User: The target is a DUF4428 domain-containing protein: MRKVYCDYCGRQAEYVDSKVIYGKSYGMMYLCRNCMAYVGVHKGTDKPLGRLANAELRCWKKRAHAVFDPLWQRGRFRGHRNAAYGWLAQKMGLPVEQTHIGMFDVAQCRKAIHIIENETRGGSSHG

The starting antibody Fv, numbered sequentially along each chain: VH: QVQLVESGGGVVQPGRSLRLSCAASGFTFFFLSMHWVRQTPDRGLEWVAIIKEGGSKTFYADSVKGRFTISRDNYKNTLYLQMNSLRAEDTAVYFCAREVPFDEDDDFLDYWGQGTLVTVSS VL: DIQMTQSPSTLSASVGDRVTITCRASQSGYIIVAWYQQKPGKAPKLLIYKASNLYTGVPSRFSGSGSGTEFTLTISGLQPDDFVTYYCLQGNQHWTFGQGTKVEIK

The predicted pose of the binder on its target:
């Protein structure tokens, strides 16, 4: 059985049908009631999408996705999500295996947004 | 079953105050972000305010900032909108709505109340 | 703020028709749209989230598409209950609704 722990308090997160919280099922989640933190799972699996997130982190992850996802959906990395994350890892100074927005904390989300906005606003320098 | 029921609407004079309530049931209210949205026939739907789960943060539309205060009582499972310095253009049906909370990039309202009418007229 | 321009404002159609409603954002960027249905005197109901995902319990005749600045709601095979008003909503940074599209029976 997969064990997932809350990133805020260290307690084991509950694996629950989201219906127990929302009154209607939106699938399974890992939930920490102590920290009001949760994360969904990959379709058809019990694998968490990333770290448990409270309200603040969820807001920052949304912002990070808003600037990053276009890069591989229709931008310079179109069709190449792994290449886009490889580029981001390089810019952030992180190992590639640790560089997914679902795994980021607030500071990492803010840094990623800053990097991506500067790169897209200012354009690439020559040579 | 998920239910949201607004109350507290009525007719008030410009410059007066009014407090709206939204009673929530059928879900764990504490864990969900809650919104107020208003509607008029000529302007359609307009977002007014959000209070994040637990009450951690609030945000307002520019048209109401400084005049309206969103709040929640998590023991009573009730959302509030305190409306001060009311203007004729605040006349609308006011809905409470809850945010879809599951996907980290989903910010959509899945359940709405029936609405309560606020009329601001002299 | 991002403005959402919805078109057409009014659409005349017959039962069984296929109709398309468009929402256009005023600014470029990453925009995610939801679609709502509203019957007279009732609250809006969610149909589509994240531009193209069908909300649970919504009939399969409803579909959404689009990216960038242009998004569409398509109703394939209009039913009598579908002759109501539709709104788009975007919630990236600020929450903005389109002006609405009333679908009327021809």
């Amino acid at each position: 059985m997969r064990k997932v722990y809350c990133d805020y308090c260290g307690r084991q997160a509950e694996y629950v049908d989201s219906k127990v919280i929302y009154g209607k099922s939106y699938g399974m989640m890992y939930l920490c009631r102590n920290c009001m933190a949760y994360v969904g799972v990959h379709k058809g699996t019990d694998k968490p999408l990333g770290r448990l997130a409270n309200a603040e982190l969820r807001c920052w992850k949304k912002r990070a996705h808003a600037v990053f996802d276009p890069l591989w959906q229709r931008g310079r990395f179109r069709g190449h999500r792994n290449a886009a994350y490889g580029w981001l890892a390089q810019k952030m100074g992180l190992p590639v295996e640790q560089t997914h927005i679902g795994m980021f904390d607030v500071a990492q989300c803010r840094k990623a947004i800053h990097i991506i906005e500067n790169e897209t606003r200012g354009g690439s320098s020559h040579g | 079953q998920v239910q949201l029921v607004e109350s507290g609407g009525g007719v008030v004079q410009p410059g007066r105050s009014l407090r709206l309530s939204c009673a929530a049931s059928g879900f764990t209210f504490f864990f969900l972000s809650m919104h107020w949205v208003r509607q008029t026939p000529d302007r359609g739907l307009e977002w007014v305010a959000i209070i994040k789960e637990g009450g951690s943060k609030t945000f307002y539309a520019d048209s109401v900032k400084g005049r309206f205060t969103i709040s929640r009582d998590n023991y009573k499972n009730t959302l509030y909108l305190q409306m001060n310095s009311l203007r004729a253009e605040d006349t609308a049906v006011y809905f409470c709505a809850r945010e879809v909370p599951f996907d980290e990039d989903d910010d959509f309202l899945d359940y709405w109340g029936q609405g309560t009418l606020v009329t601001v007229s002299s | 703020d991002i403005q959402m321009t919805q078109s057409p404002s009014t659409l005349s159609a017959s039962v069984g028709d296929r109709v398309t409603i468009t929402c256009r954002a005023s600014q470029s960027g990453y925009i995610i749209v939801a679609w709502y249905q509203q019957k007279p005197g009732k609250a809006p109901k969610l149909l589509i989230y994240k531009a193209s995902n069908l909300y649970t319990g919504v009939p399969s005749r409803f579909s959404g598409s689009g990216s960038g600045t242009e998004f569409t709601l398509t109703i394939s095979g209009l039913q009598p209950d579908d002759f109501v008003t539709y709104y788009c909503l975007q919630g990236n940074q600020h929450w903005t609704f389109g002006q609405g599209t009333k679908v009327e029976i021809k």

All structures and outcomes here are computed predictions, with nothing measured in a lab.

Heavy F31M + light G29V: good idea or bad idea for binding?

Reply: Heavy F31 rests against target I21, L31 and M36, while light G29 grazes target R74. Bad idea; predicted binding drops. The mutant has no reliable pose, so contacts cannot show which substitution is responsible. The starting design remains the parent, the best so far, on which each mutant is built.

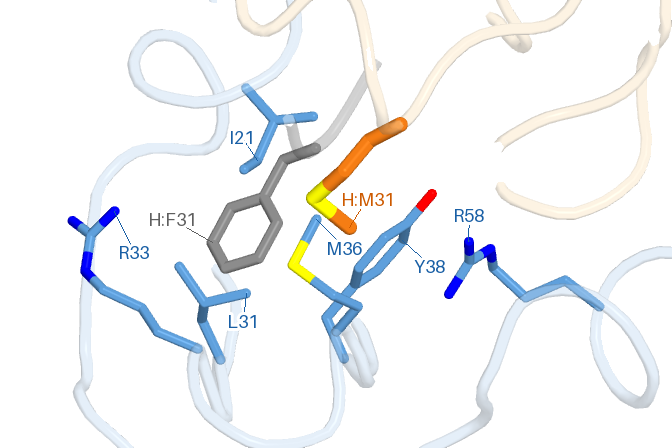
Heavy F31M near target I21, L31 and M36, with the old side chain gray, the new one orange and target residues blue. Throughout, dashed lines are the polar contacts of just the one model drawn; only those that persist from model to model count as bonds in the text.

User: State how heavy F31Q + heavy F102Y alters the interaction.

Reply: Heavy F31 covers that same hydrophobic patch, and heavy F102 leans on target Y26. The predicted interaction is diminished, again without a dependable pose. Polar glutamine may suit the patch poorly, though its effect cannot be separated from the tyrosine's.

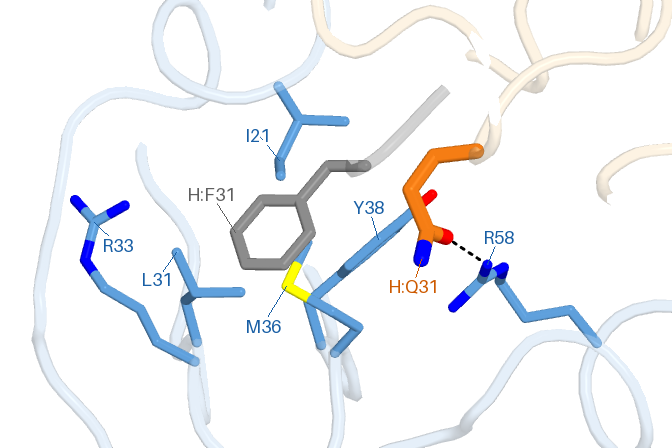
Heavy F31Q near target I21, L31 and M36.

User: How does heavy T28F + heavy D110S alter recognition of the target?

Reply: Heavy T28 touches target I21 and shares a backbone hydrogen bond with it; heavy D110 hydrogen-bonds to target Y26. Modelled recognition is about unchanged, so the parent stays. Heavy F28 keeps the backbone bond and reaches target M36, while heavy S110 loses contact and the pose shifts. Gains and losses may cancel.

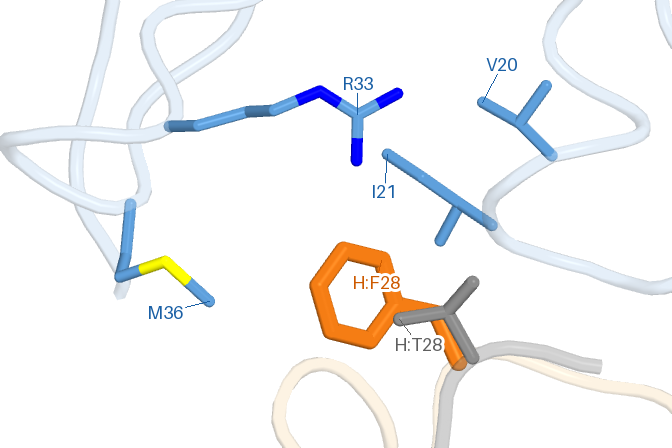
Heavy T28F beside target V20, I21 and M36.

User: Tell me whether heavy F102W + light Y30F affects binding.

Reply: Heavy F102 meets target Y26, and light Y30 lies against target A66 and D69. Predicted binding doesn't appear to change, and the parent stays. Heavy W102 still meets target Y26, and light F30 moves to target P70. Both sites seem to tolerate these aromatic replacements.

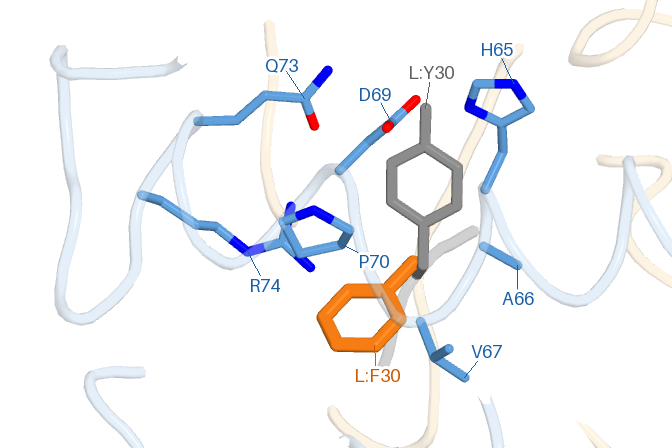
Light Y30F near target A66, D69 and P70.

User: Does heavy P101G + light N92Y improve affinity?

Reply: Heavy P101 sits against target Y22; light N92 only brushes target K62 and A66. Yes, predicted affinity improves, and this mutant becomes the parent. Light Y92 settles on target A66. Heavy G101 makes only glancing contacts, but heavy F102 now reaches target Y22. Glycine may free the loop to reposition that ring, or the tyrosine's added surface may be what helps.

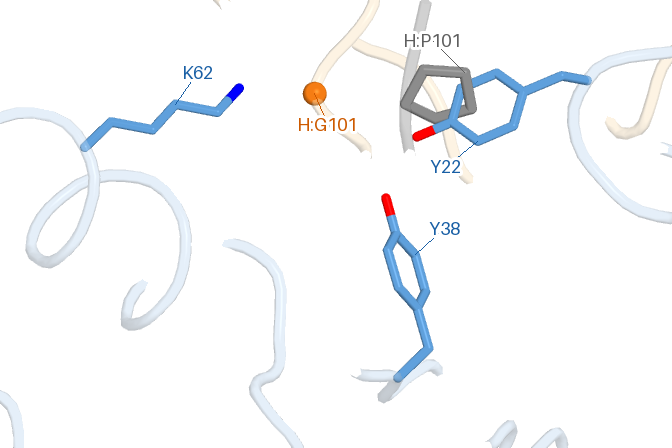
Heavy P101G among target Y22, Y38 and K62.

User: Does heavy T28M + heavy K52D push affinity up or down?

Reply: In this parent, heavy T28 hydrogen-bonds to the backbones of target V20 and I21; heavy K52 has no lasting target contact. Down, by prediction. Heavy M28 trades the bond to target V20 for packing, and heavy D52 stays out of contact. The charge reversal could act indirectly, but the contacts leave the cause open.

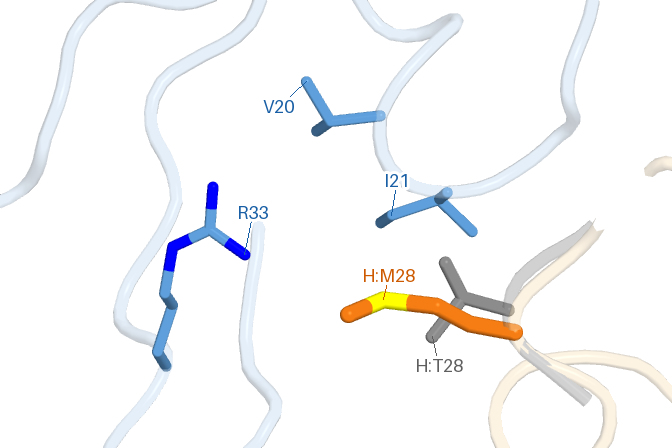
Heavy T28M beside target V20 and I21.

User: Heavy R98E + heavy D106Q: good idea or bad idea?

Reply: Heavy R98 lies against target Y22 and hydrogen-bonds to its backbone; the heavy D106 backbone bonds to target K62. Bad idea; computed binding drops. Heavy E98 hardly reaches target Y22, and heavy Q106 disengages. Glutamate cannot donate a hydrogen bond as arginine does, which may explain part of the loss.

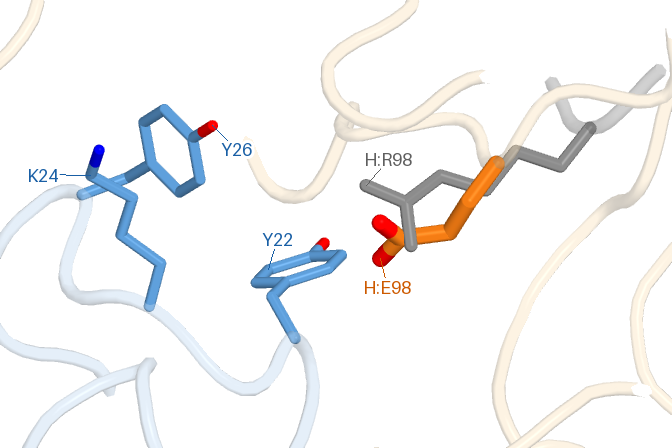
Heavy R98E near target Y22, K24 and Y26.

User: State how heavy G26L + heavy F31H alters the interaction.

Reply: Heavy G26 skims target Y22 and G23, while heavy F31 spans target I21, L31, M36 and Y38. The modelled interaction is diminished. Heavy H31 keeps only target I21, heavy L26 makes no stable contact, and heavy F27 and T28 lose packing. Despite new backbone bonds elsewhere, the smaller, more polar ring probably covers this patch too poorly; losing the glycine may also disturb the loop.

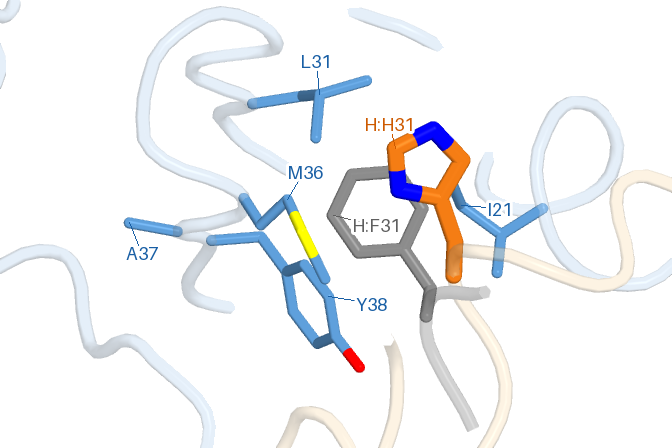
Heavy F31H near target I21, L31, M36 and Y38.

User: How does heavy T28L + heavy E104D alter recognition?

Reply: Heavy T28 bonds to the backbones of target V20 and I21. Heavy E104 forms a salt bridge with target K61 and a hydrogen bond with target H65. Predicted recognition improves greatly, making this the parent. Heavy L28 nestles against target V20 and I21, keeping the backbone bond to the latter. Heavy D104 still touches both its partners but loses the polar links. Leucine may suit the hydrophobic pair, yet methionine makes the same contacts in a weaker-predicted mutant, so contacts alone don't explain the gain.

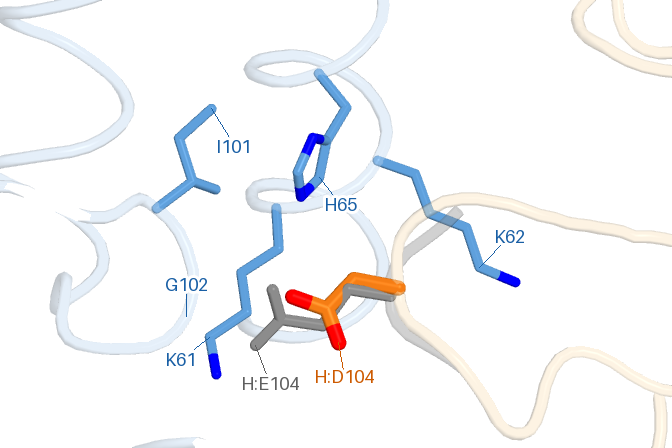
Heavy E104D near target K61, K62 and H65.

User: Tell me whether heavy D105S + light G29V affects binding.

Reply: Heavy D105 sits near the like-charged target D69, and the light G29 backbone hydrogen-bonds to target R74. It seems to: predicted binding weakens sharply. Heavy S105 touches target H65, light V29 loses the bond, and light Y55 loses its packing against target K24 and Y26. Any relief of repulsion seems outweighed, perhaps because branched valine distorts a loop suited to glycine.

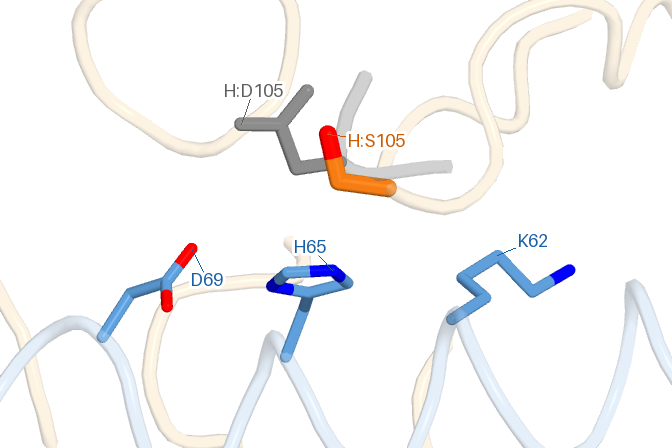
Heavy D105S near target H65 and D69.

User: Does heavy L32I + heavy D106G improve affinity?

Reply: Heavy L32 contacts target Y22; heavy D106 just grazes target K62 in this parent. No, expected affinity drops. Heavy I32 adds target I21, but heavy G106 makes no lasting contact and light Y55 loses its hydrogen bond to target Y26. That loss, or a looser loop, may outweigh the added packing.

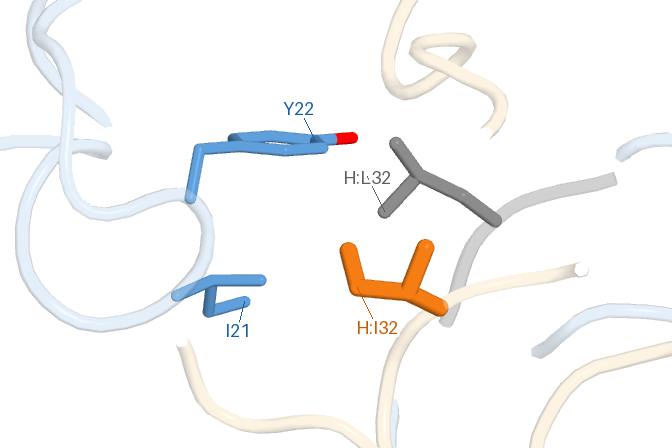
Heavy L32I beside target I21 and Y22.

User: Does heavy D107S + light I32L push affinity up or down?

Reply: Heavy D107 forms a salt bridge with target K62; light I32 has no consistent target contact. Up, in the prediction, and this becomes the parent. Heavy S107 scarcely meets target K62 and light L32 remains out of contact, but the backbones of heavy G101 and D103 now hydrogen-bond to that lysine. The loop may hold it better this way than through the salt bridge.

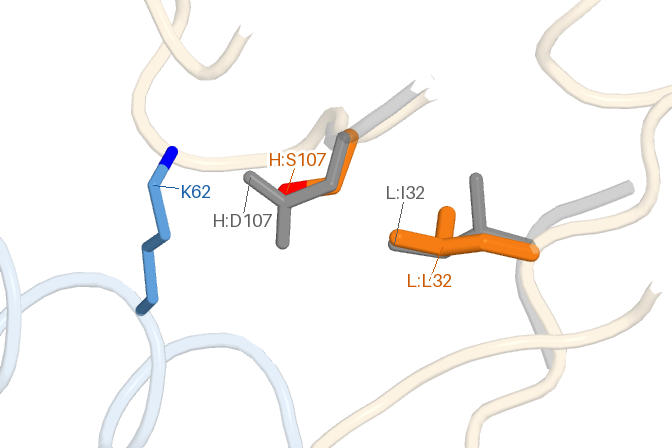
Heavy D107S + light I32L with target K62.

User: Heavy D105S + light Y55F: good idea or bad idea?

Reply: Heavy D105 touches target H65, close to target D69. Light Y55 rests on target K24 and Y26, hydrogen-bonding to the latter. Bad idea; predicted binding drops. Light F55 keeps only target K24, and heavy S105 merely brushes target K62. That lysine gains a bond from heavy S107 but loses those from heavy G101 and D103. Both the missing hydroxyl and the altered loop could contribute.

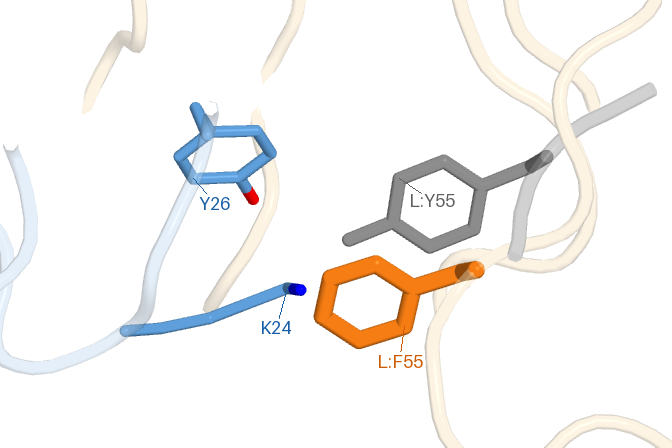
Light Y55F beside target K24 and Y26.

User: State how heavy E53P + light Y55F alters the interaction.

Reply: Heavy E53 touches target A55 and forms a salt bridge with target R58; light Y55 hydrogen-bonds to target Y26. The computed interaction is diminished. Both new residues retain the packing but lose the polar links, suggesting that at least one of those links matters.

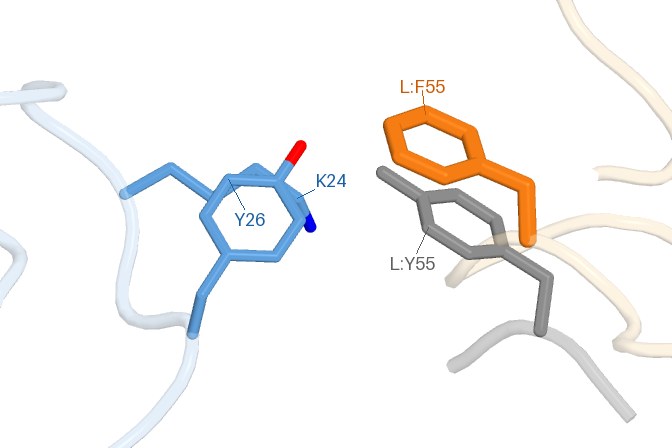
Light Y55F with target K24 and Y26.

User: How does heavy D104Y + light Y92R alter recognition?

Reply: Heavy D104 contacts target K61. Light Y92 lies along target K62, R63 and A66, bonding to the arginine's backbone. Modelled recognition becomes much worse. Heavy Y104 moves to target H65, light R92 keeps only target A66, and heavy G101 and D103 release target K62. Removing an acid and adding a base probably suits this positively charged helix poorly.

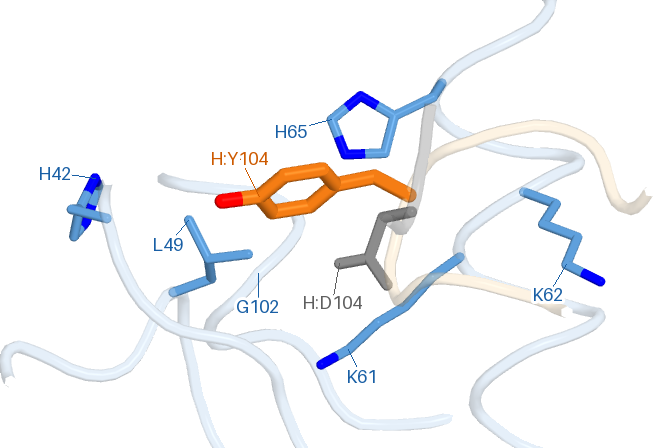
Heavy D104Y near target K61, K62 and H65.

User: Tell me whether heavy L28Y + heavy E53M affects binding.

Reply: Heavy L28 covers target V20 and I21, and heavy E53 pairs with target R58. It seems to: predicted binding weakens. Heavy Y28 loses target V20, while heavy M53 touches target A55 and R58 without a complementary charge. The missing salt bridge is a plausible cause, as is a poorer fit of the ring.

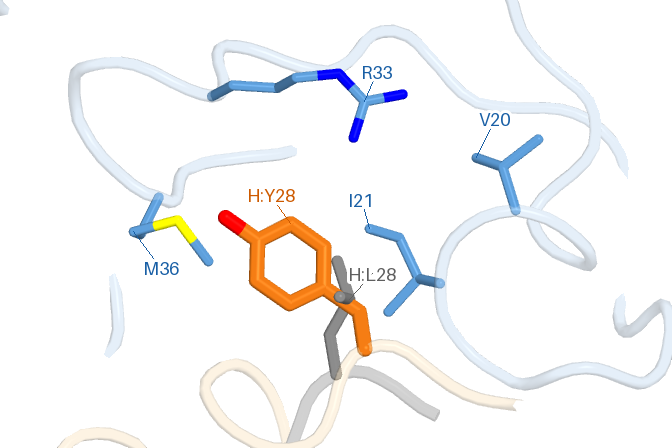
Heavy L28Y beside target V20 and I21.

User: Does heavy F102T + light Y92F improve affinity?

Reply: Heavy F102 is now surrounded by target S18, Y22, Y26, G27, M29, Y38 and G40; light Y92 bonds to the target R63 backbone. No, predicted affinity drops steeply. Heavy T102 retains only target Y26, light F92 loses its hydrogen bond, and heavy G101 and D103 again release target K62. Threonine is probably too small for the pocket, though the lost tyrosine hydroxyl may contribute.

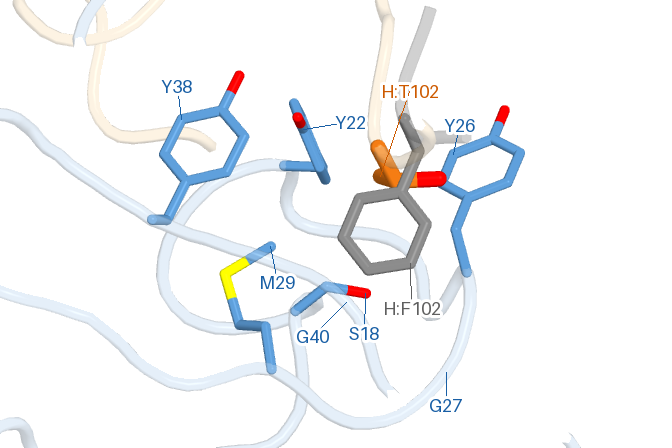
Heavy F102T among target Y22, Y26, M29 and Y38.

User: Which design comes out best, and what does this target want from a binder?

Reply: The current parent is predicted to bind far better than the start, with a confidently modelled interface. It carries heavy T28L + P101G + E104D + D107S and light I32L + N92Y: VH: QVQLVESGGGVVQPGRSLRLSCAASGFLFFFLSMHWVRQTPDRGLEWVAIIKEGGSKTFYADSVKGRFTISRDNYKNTLYLQMNSLRAEDTAVYFCAREVGFDDDDSFLDYWGQGTLVTVSS VL: DIQMTQSPSTLSASVGDRVTITCRASQSGYILVAWYQQKPGKAPKLLIYKASNLYTGVPSRFSGSGSGTEFTLTISGLQPDDFVTYYCLQGYQHWTFGQGTKVEIK

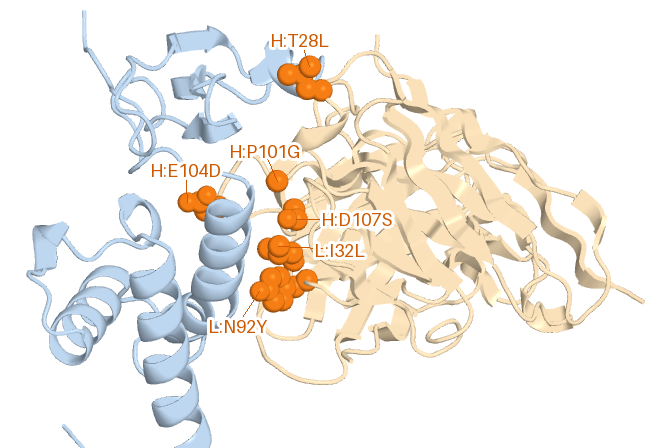
The final complex, with the target pale blue, the binder pale orange and side chains that differ from the start as orange spheres.

Because the substitutions come in pairs, preferences at single positions are inferences. Around target V20 to Y26, M36 and Y38, the predictions favor hydrophobic side chains: leucine at heavy 28, phenylalanine at heavy 31 and a large aromatic at heavy 102, with glycine at heavy 101. They also favor keeping the polar links from heavy R98 to the target Y22 backbone, light Y55 to target Y26, and heavy E53 to target R58.

Along the target's K61 to A66 helix, they favor aspartate at heavy 104, tyrosine at light 92, and serine at heavy 107 in a loop whose backbone holds target K62. They disfavor mutants that replace the phenylalanines at heavy 31 or 102 with smaller side chains, bring positive charge to that helix, put valine at light 29, or remove the aspartates at heavy 105 or 106.